Designing an antibody Fv against ferredoxin-thioredoxin reductase

The starting design is an antibody Fv that sits, mostly by its VH loops, on the catalytic chain of Synechocystis ferredoxin-thioredoxin reductase. All structures and binding outcomes described here are computed predictions, not measurements.

Target: MTSSDTQNNKTLAAMKNFAEQYAKRTDTYFCSDLSVTAVVIEGLARHKEELGSPLCPCRHYEDKEAEVKNTFWNCPCVPMRERKECHCMLFLTPDNDFAGDAQDIPMETLEEVKASMA

Starting design: VH: EVQLVESGGGLVQPGGSLRLSCAASGFLFDIYKMNWVRQAPGKGLEWVGEIRSKKKEYTTHYAESVKGRFTISRDDSKNSLYLQMNSLKTEDTAVYYCARESMRGIGKLDDKPTASPWGQGTTVTVSS VL: DIVMTQTPLSLSVTPGQPASISCKSSQSLDKSDGYTYLNWVLQKPGQSPQRLIYEVSNRDSGVPDRFSGSGSGTDFTLKISRVEAEDVGVYYCMQDLSYLTFGQGTKLEIK

Co-folded model of the target and the binder:
């Protein structure tokens, strides 16, 4: 295991922990398909590594570094904080058709998704 | 890969019945709302109906033109969607497609092959 | 029911020229979740329909960047900057806010 892989797993674990705690705090739930949740958390981790902040991975940006500086779309983004509007299907209100019953995701699931994306 | 394969089409007389199947693979079938859509020869696309996931208690809704005659069902253990068509009319002649509900936002993530939300279709001909 | 109205219903275009298709919905397709429930579907000759654009302006994987979607509320547009022979087929706008409803379709041909 390289030091780069070890750092990437630490960031992935940090984003996992953030997502789990935020879901619990906001009474929101992960997708019924946890592979969706895993892809989004991996995207947050990747943006955290590359940009220094967990910019929403589910939007197109002309200039990601400018958006990170703006902060509006840094997870949890302003729409999520203000009205529980998550553009990633990460934090779902219970009435959402795709809301599951989980607020936790196994680290193994995240590692499997990350490996399949490499 | 996401696949939807319709079957069960054929030639049937007016007043007859036919049951269509849609076999799904490559995704978690049980969490998605599923739709039937049809296309009469030389015509546009027309929604037939939907069946929601187990979370939404398998609730169904139908286009007015088929309500009371068509029944949508699903068997999540077999990854299968069904359309039971009764009291068929000549205007029911069409290619029938099954289609999966789309998730919002996820398609912007790199690498996700978004399978067509549609199968290849199965042809139903209602004729004397 | 949400009615979708497309114009034009038929379009004949010289290769390399632009094309534009308009779609109007009978009610706003914006939802409080922040999404706009307008899609474009292409049915090439002899094929099943396939989604081209979702959420107004987002191209599906493999869709060339000469396709662009725009609009909001009730008024939407699909543009093809330079039509190619492979673009022939019938284009439908589709809403998925309340069940599914489709425009009448726009048949695109090469002249």
């Amino acid at each position: 295991m390289t030091s780069s892989d070890t750092q990437n797993n630490k960031t992935l674990a940090a984003m996992k922990n953030f997502a789990e705690q935020y879901a619990k705090r906001t009474d929101t739930y992960f997708c019924s398909d946890l592979s969706v949740t895993a892809v989004v958390i991996e995207g947050l981790a990747r943006h955290k590594e590359e940009l220094g902040s967990p910019l929403c991975p589910c939007r197109h940006y002309e200039d990601k570094e400018a958006e990170v500086k703006n902060t509006f779309w840094n997870c949890p983004c302003v729409p999520m904080r203000e009205r529980k509007e998550c553009h990633c299907m990460l934090f779902l209100t219970p009435d959402n058709d795709f809301a599951g019953d989980a607020q936790d995701i196994p680290m193994e699931t995240l590692e499997e998704v990350k490996a399949s994306m490499a | 890969e996401v696949q939807l394969v319709e079957s069960g089409g054929g030639l049937v007389q007016p007043g007859g019945s036919l049951r269509l199947s849609c076999a799904a693979s490559g995704f978690l079938f049980d969490i998605y709302k599923m739709n039937w859509v049809r296309q009469a020869p030389g015509k546009g696309l027309e929604w037939v109906g939907e069946i929601r996931s187990k979370k939404k208690e398998y609730t169904t809704h139908y286009a007015e033109s088929v309500k009371g005659r068509f029944t949508i069902s699903r068997d999540d253990s077999k990854n299968s969607l069904y359309l039971q068509m009764n009291s068929l009319k000549t205007e029911d002649t069409a290619v029938y497609y099954c289609a999966r509900e789309s998730m919002r936002g996820i398609g912007k993530l790199d690498d996700k092959p978004t399978a067509s939300p549609w199968g290849q279709g199965t042809t139903v001909t209602v004729s004397s | 029911d949400i009615v979708m109205t497309q114009t034009p219903l038929s379009l004949s275009v010289t290769p390399g020229q632009p094309a534009s298709i308009s779609c109007k919905s009978s009610q706003s397709l914006d939802k409080s979740d922040g999404y706009t429930y307008l899609n474009w579907v292409l049915q090439k000759p002899g094929q099943s329909p396939q989604r081209l654009i979702y959420e107004v302006s987002n191209r599906d994987s493999g869709v060339p960047d000469r396709f662009s979607g725009s609009g909001s509320g009730t008024d939407f547009t699909l543009k093809i900057s330079r039509v190619e022979a492979e673009d022939v087929g019938v284009y439908y706008c589709m809403q998925d806010l309340s069940y599914l409803t489709f425009g009448q379709g726009t048949k695109l041909e090469i002249k």

Numbering runs sequentially along each chain, not by an antibody scheme. Binder residues are marked VH or VL, and the rest are the target's.

CDR-H3 covers a largely hydrophobic patch: VH Met103 lies against Cys31, Val36, Met89 and Phe98, and VH Leu109 against Val39, Pro57 and Cys58. From CDR-H2, VH Arg52 and VH Lys56 form salt bridges with Asp97, which also has the like-charged VH Glu101 nearby. VL Tyr35 rests on His87.

1. VH Lys33Arg/Glu101Arg/Ile106Leu leaves predicted affinity about the same. VH Arg33 pairs with Asp97 and the nearby negative charge is gone, but VH Arg101 only grazes Phe98. VH Leu106 trades Val36 for Met89, which VH Met103 releases. Lost packing may offset the better electrostatics, and the starting sequence remains the working design.

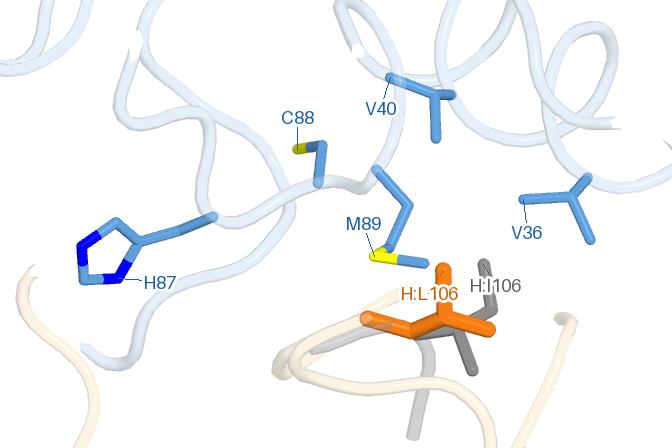
VH Ile106Leu, with the old side chain in gray, the new in orange, and target residues including Val36, His87 and Met89 in blue. Throughout, dashed lines are the polar contacts of just the one model drawn; the description keeps to bonds found in a majority of the models.

2. VH Arg52Phe/Glu101Met/Lys108Trp is predicted to weaken binding greatly and is dropped. The Fv can no longer be placed reliably, so new contacts cannot be read. Losing the VH Arg52 salt bridge to Asp97 could be responsible, as could putting a bulky indole where VH Lys108 lay along Cys58 and Arg59.

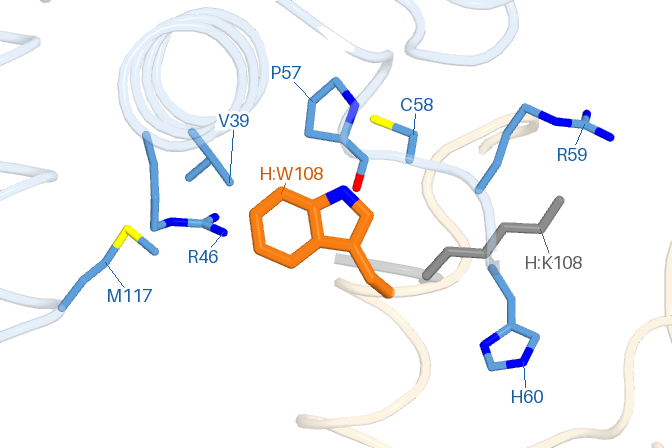
VH Lys108Trp, shown with target Pro57, Cys58, Arg59 and His60.

3. With VH Leu28Lys/Leu109Val the modelled interface improves slightly, and both mutations enter the working design. VH Lys28 lies against target Asp33 as the leucine did, and probably suits an acidic neighbour better, though no salt bridge forms. The smaller VH Val109 keeps only Cys58, and VH Met103 loses Cys31, so packing does not explain the gain.

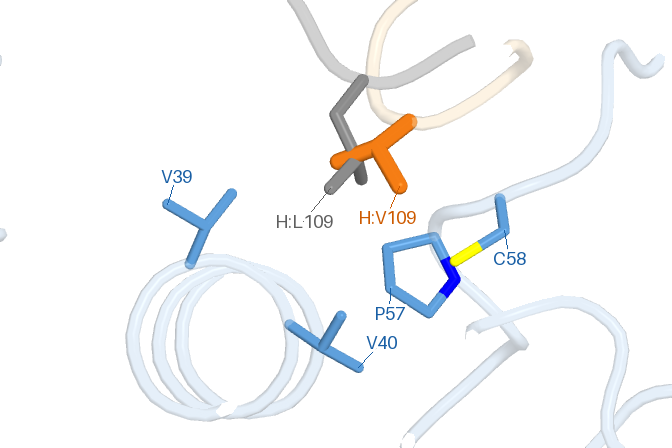
VH Leu109Val beside target Val39, Val40, Pro57 and Cys58.

4. VH Arg104Pro/VH Ile106Leu/VL Tyr35Phe is predicted to boost binding substantially, and all three are carried forward. Glancing contacts become real packing: VH Pro104 on Met89, VH Leu106 on Val36 and VL Phe35 on His87. VH Met103 also recovers Cys31, and VH Lys56 regains its salt bridge to Asp97. Nonpolar side chains seem to suit this surface, and proline may stiffen the loop, but no single mutation can take the credit.

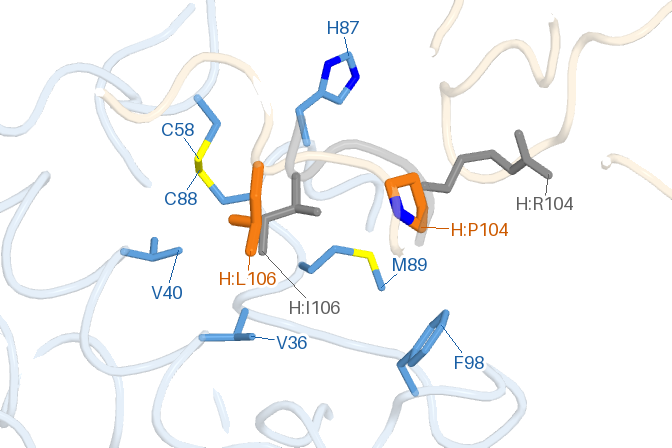
VH Arg104Pro/Ile106Leu with target Val36, His87, Cys88 and Met89.

5. VH Lys56Arg/Leu106Ile/Lys112Glu makes little difference to predicted binding and is not kept. VH Arg56 preserves the Asp97 salt bridge and adds a hydrogen bond to the Asp95 backbone. VH Ile106 still meets Val36, and VH position 112 has no lasting contact with either charge. The two conservative swaps apparently do the same jobs as before.

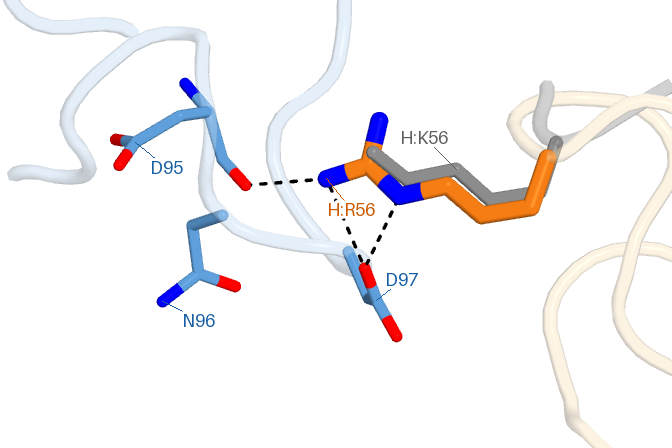
VH Lys56Arg near target Asp95, Asn96 and Asp97.

6. After VH Lys28Leu/Pro104Trp/Lys108Asp, predicted affinity decreases sharply, and the working design stands. No dependable binding geometry emerges. Leucine at VH 28 was compatible with the starting complex, so suspicion falls on the other two: tryptophan may not fit where proline meets Met89, and aspartate reverses a charge in CDR-H3.

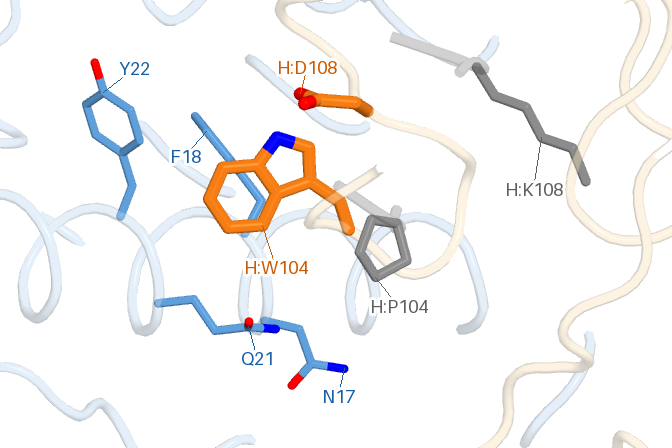
VH Pro104Trp/Lys108Asp, with the old binder laid onto the new pose and target Asn17, Phe18, Gln21 and Tyr22 drawn.

7. VH Lys112Tyr/VL Gly34Leu is predicted to bind slightly worse and is set aside. Both add contacts, VH Tyr112 with Val39 and VL Leu34 with Trp73, Pro79, Glu85 and His87. Meanwhile VH Met103 leaves Cys31 and VH Lys55 loses a hydrogen bond to the Asn96 backbone. Perhaps the added bulk unsettles contacts that matter more.

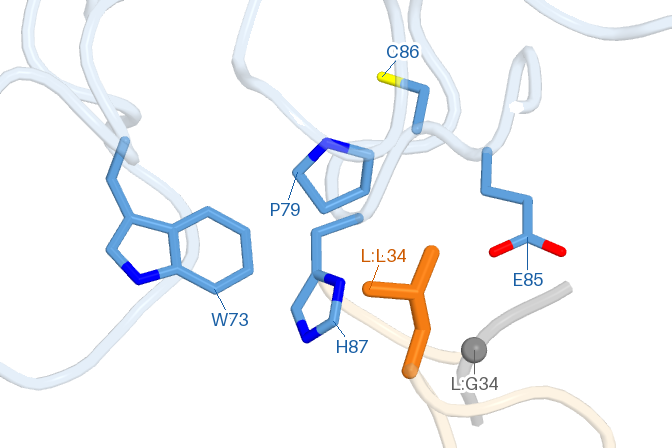
VL Gly34Leu among target Trp73, Pro79, Glu85 and His87.

8. The modelled interface deteriorates with VH Lys112Leu/VL Asp33Asn/VL Phe35Asn, so none is retained. VH Leu112 reaches Val39, VL Asn33 makes backbone hydrogen bonds with Glu85 and His87, and VL Asn35 hydrogen-bonds to His87. Polar groups must shed water to pair, so these bonds may not repay the loss of the phenyl ring against His87.

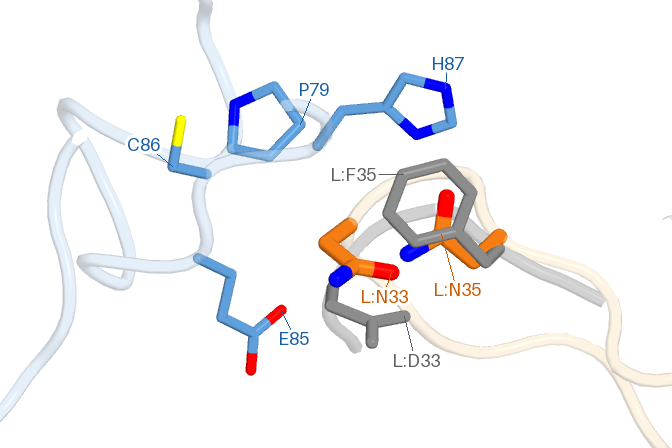
VL Asp33Asn/Phe35Asn near target Glu85, Cys86 and His87, with the old binder superposed on the new pose.

9. VH Lys56His/VL Asp33Lys is predicted to diminish binding and is discarded. VH His56 still touches Asp97, but a hydrogen bond replaces the salt bridge, as expected of a mostly neutral side chain. VL Lys33 only brushes the target around Glu85. The lost charge pair is a plausible cause, though it is not isolated.

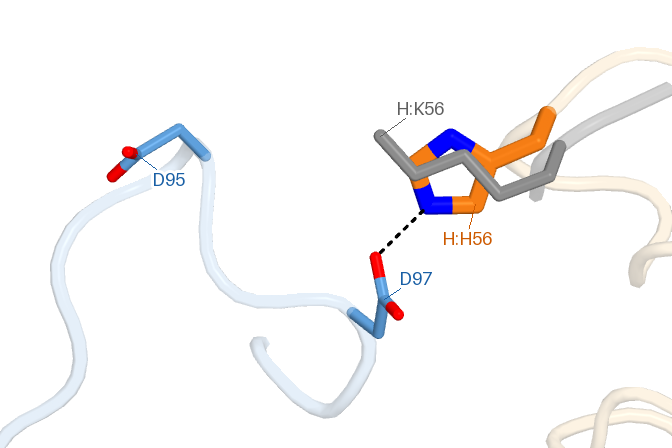
VH Lys56His beside target Asp95 and Asp97.

10. With VH Lys28Leu/Lys108Asn/Lys112Leu, predicted affinity decreases and the working design is unchanged. VH Leu28 stays on target Asp33, VH Asn108 meets His60, and VH Leu112 covers Val36 and Val39, while VH Lys56 loses its packing against Asp97. Removing three lysines may cost more attraction to this acidic target than the new contacts return.

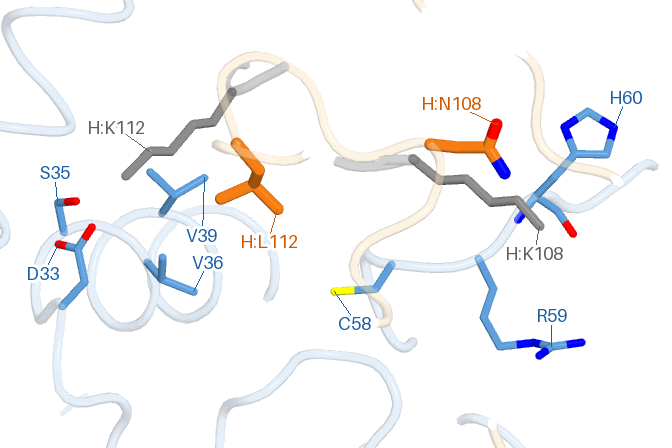
VH Lys108Asn/Lys112Leu with target Val36, Val39, Cys58 and His60.

11. VH Lys33Arg/Glu57Ser/Pro113Phe is predicted to strengthen binding and becomes the working design. None of the old residues held a stable contact. Now VH Arg33 forms a salt bridge with Asp97, VH Phe113 lies on the helix at Ser35 and Val36, and VH Val109 picks up Pro57. VH Ser57 stays off the target, though removing an acid may help. The same arginine brought no net gain in step 1, so either its companions matter more or its value depends on context.

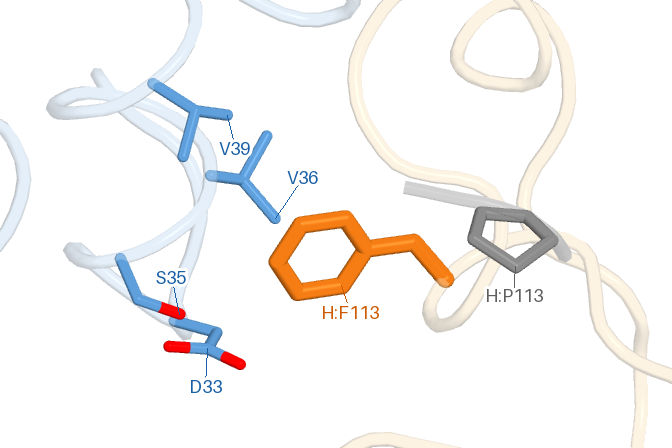
VH Pro113Phe with target Ser35, Val36 and Val39, the old binder overlaid on the new pose.

12. VH Glu101Gln/Val109Ile/Phe113Leu is predicted to bind about equally well and is not adopted. VH Gln101 turns the like-charge encounter with Asp97 into a hydrogen bond, but VH Arg33 loses its salt bridge there. VH Ile109 adds Val40, and VH Leu113 exchanges Ser35 for Val39. Gains and losses appear to balance.

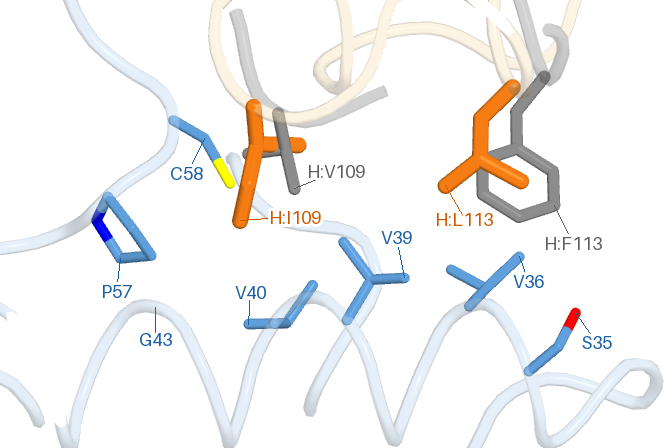
VH Val109Ile/Phe113Leu with target Ser35, Val36, Val39, Val40 and Pro57.

13. VH Glu101Tyr/Val109Leu is predicted to weaken binding, and both mutations are left behind. VH Tyr101 keeps Phe98 and VH Leu109 adds Val40, but the VH Lys56 salt bridge to Asp97 breaks and VH Phe113 slips from Ser35 toward Val39. The larger side chains may displace their neighbours, which would fit the slight advantage of the valine-containing design in step 3.

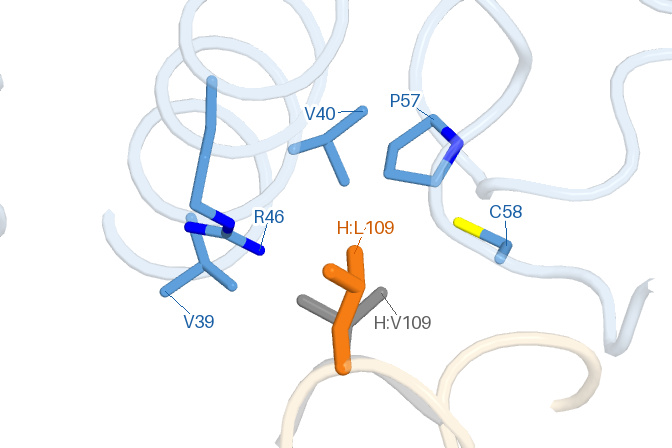
VH Val109Leu near target Val39, Val40, Pro57 and Cys58.

14. With VH Lys55Leu/VL Asp33Arg the modelled interface deteriorates, and the working design holds. VH Lys55 hydrogen-bonds to the backbone of Pro94 and Ala99, which leucine's side chain cannot do, and VH Lys56 also loses its salt bridge to Asp97. VL Arg33 gains a hydrogen bond to Thr93 and a salt bridge to Asp95, seemingly too little to compensate.

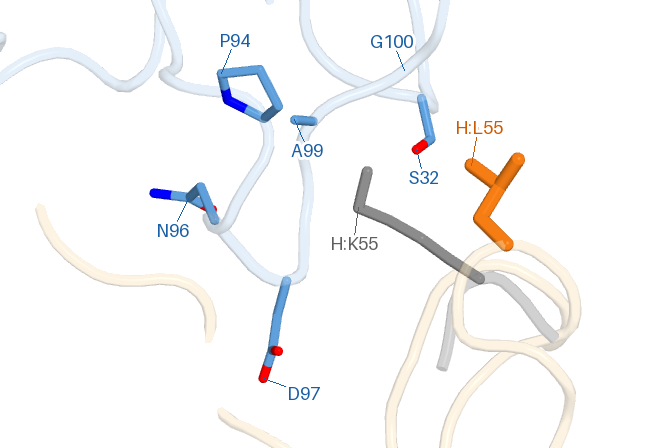
VH Lys55Leu with target Pro94, Asn96, Asp97 and Ala99.

The best design overall comes from step 11, carries the mutations of steps 3, 4 and 11, and is predicted to bind far better than the start, with a confidently modelled interface.

Final design: VH: EVQLVESGGGLVQPGGSLRLSCAASGFKFDIYRMNWVRQAPGKGLEWVGEIRSKKKSYTTHYAESVKGRFTISRDDSKNSLYLQMNSLKTEDTAVYYCARESMPGLGKVDDKFTASPWGQGTTVTVSS VL: DIVMTQTPLSLSVTPGQPASISCKSSQSLDKSDGFTYLNWVLQKPGQSPQRLIYEVSNRDSGVPDRFSGSGSGTDFTLKISRVEAEDVGVYYCMQDLSYLTFGQGTKLEIK

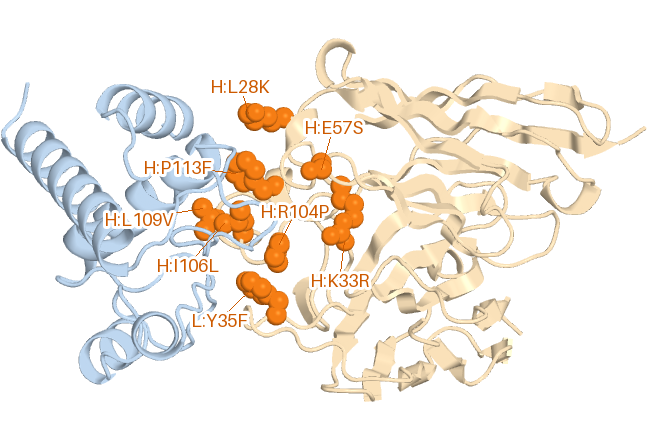
The whole final complex, with the target pale blue, the binder pale orange and side chains that differ from the start as orange spheres.

The predictions favor a binder that meets two different surfaces, although mutations always came in groups and individual preferences are inferred. The loop around Asp97 wants positive charge: VH Arg33, VH Arg52 and lysine or arginine at VH 56 for salt bridges, with VH Lys55 holding the backbone. VH Lys28 likewise seems to suit target Asp33.

The hydrophobic patch spanning Val36, Val39, Cys58, Met89 and Phe98 wants fitted nonpolar side chains: VH Met103, VH Pro104, leucine or isoleucine at VH 106, valine or isoleucine at VH 109, and phenylalanine or leucine at VH 113. VL Phe35 adds a ring against His87.

The predictions argue against stripping basic residues from CDR-H2 or VH 108, putting large aromatics at VH 101, 104 or 108, and trading VL Phe35 for a small polar residue. Extra contacts alone are not enough, since those added at VH 112, VL 33 and VL 34 never come with better predicted binding.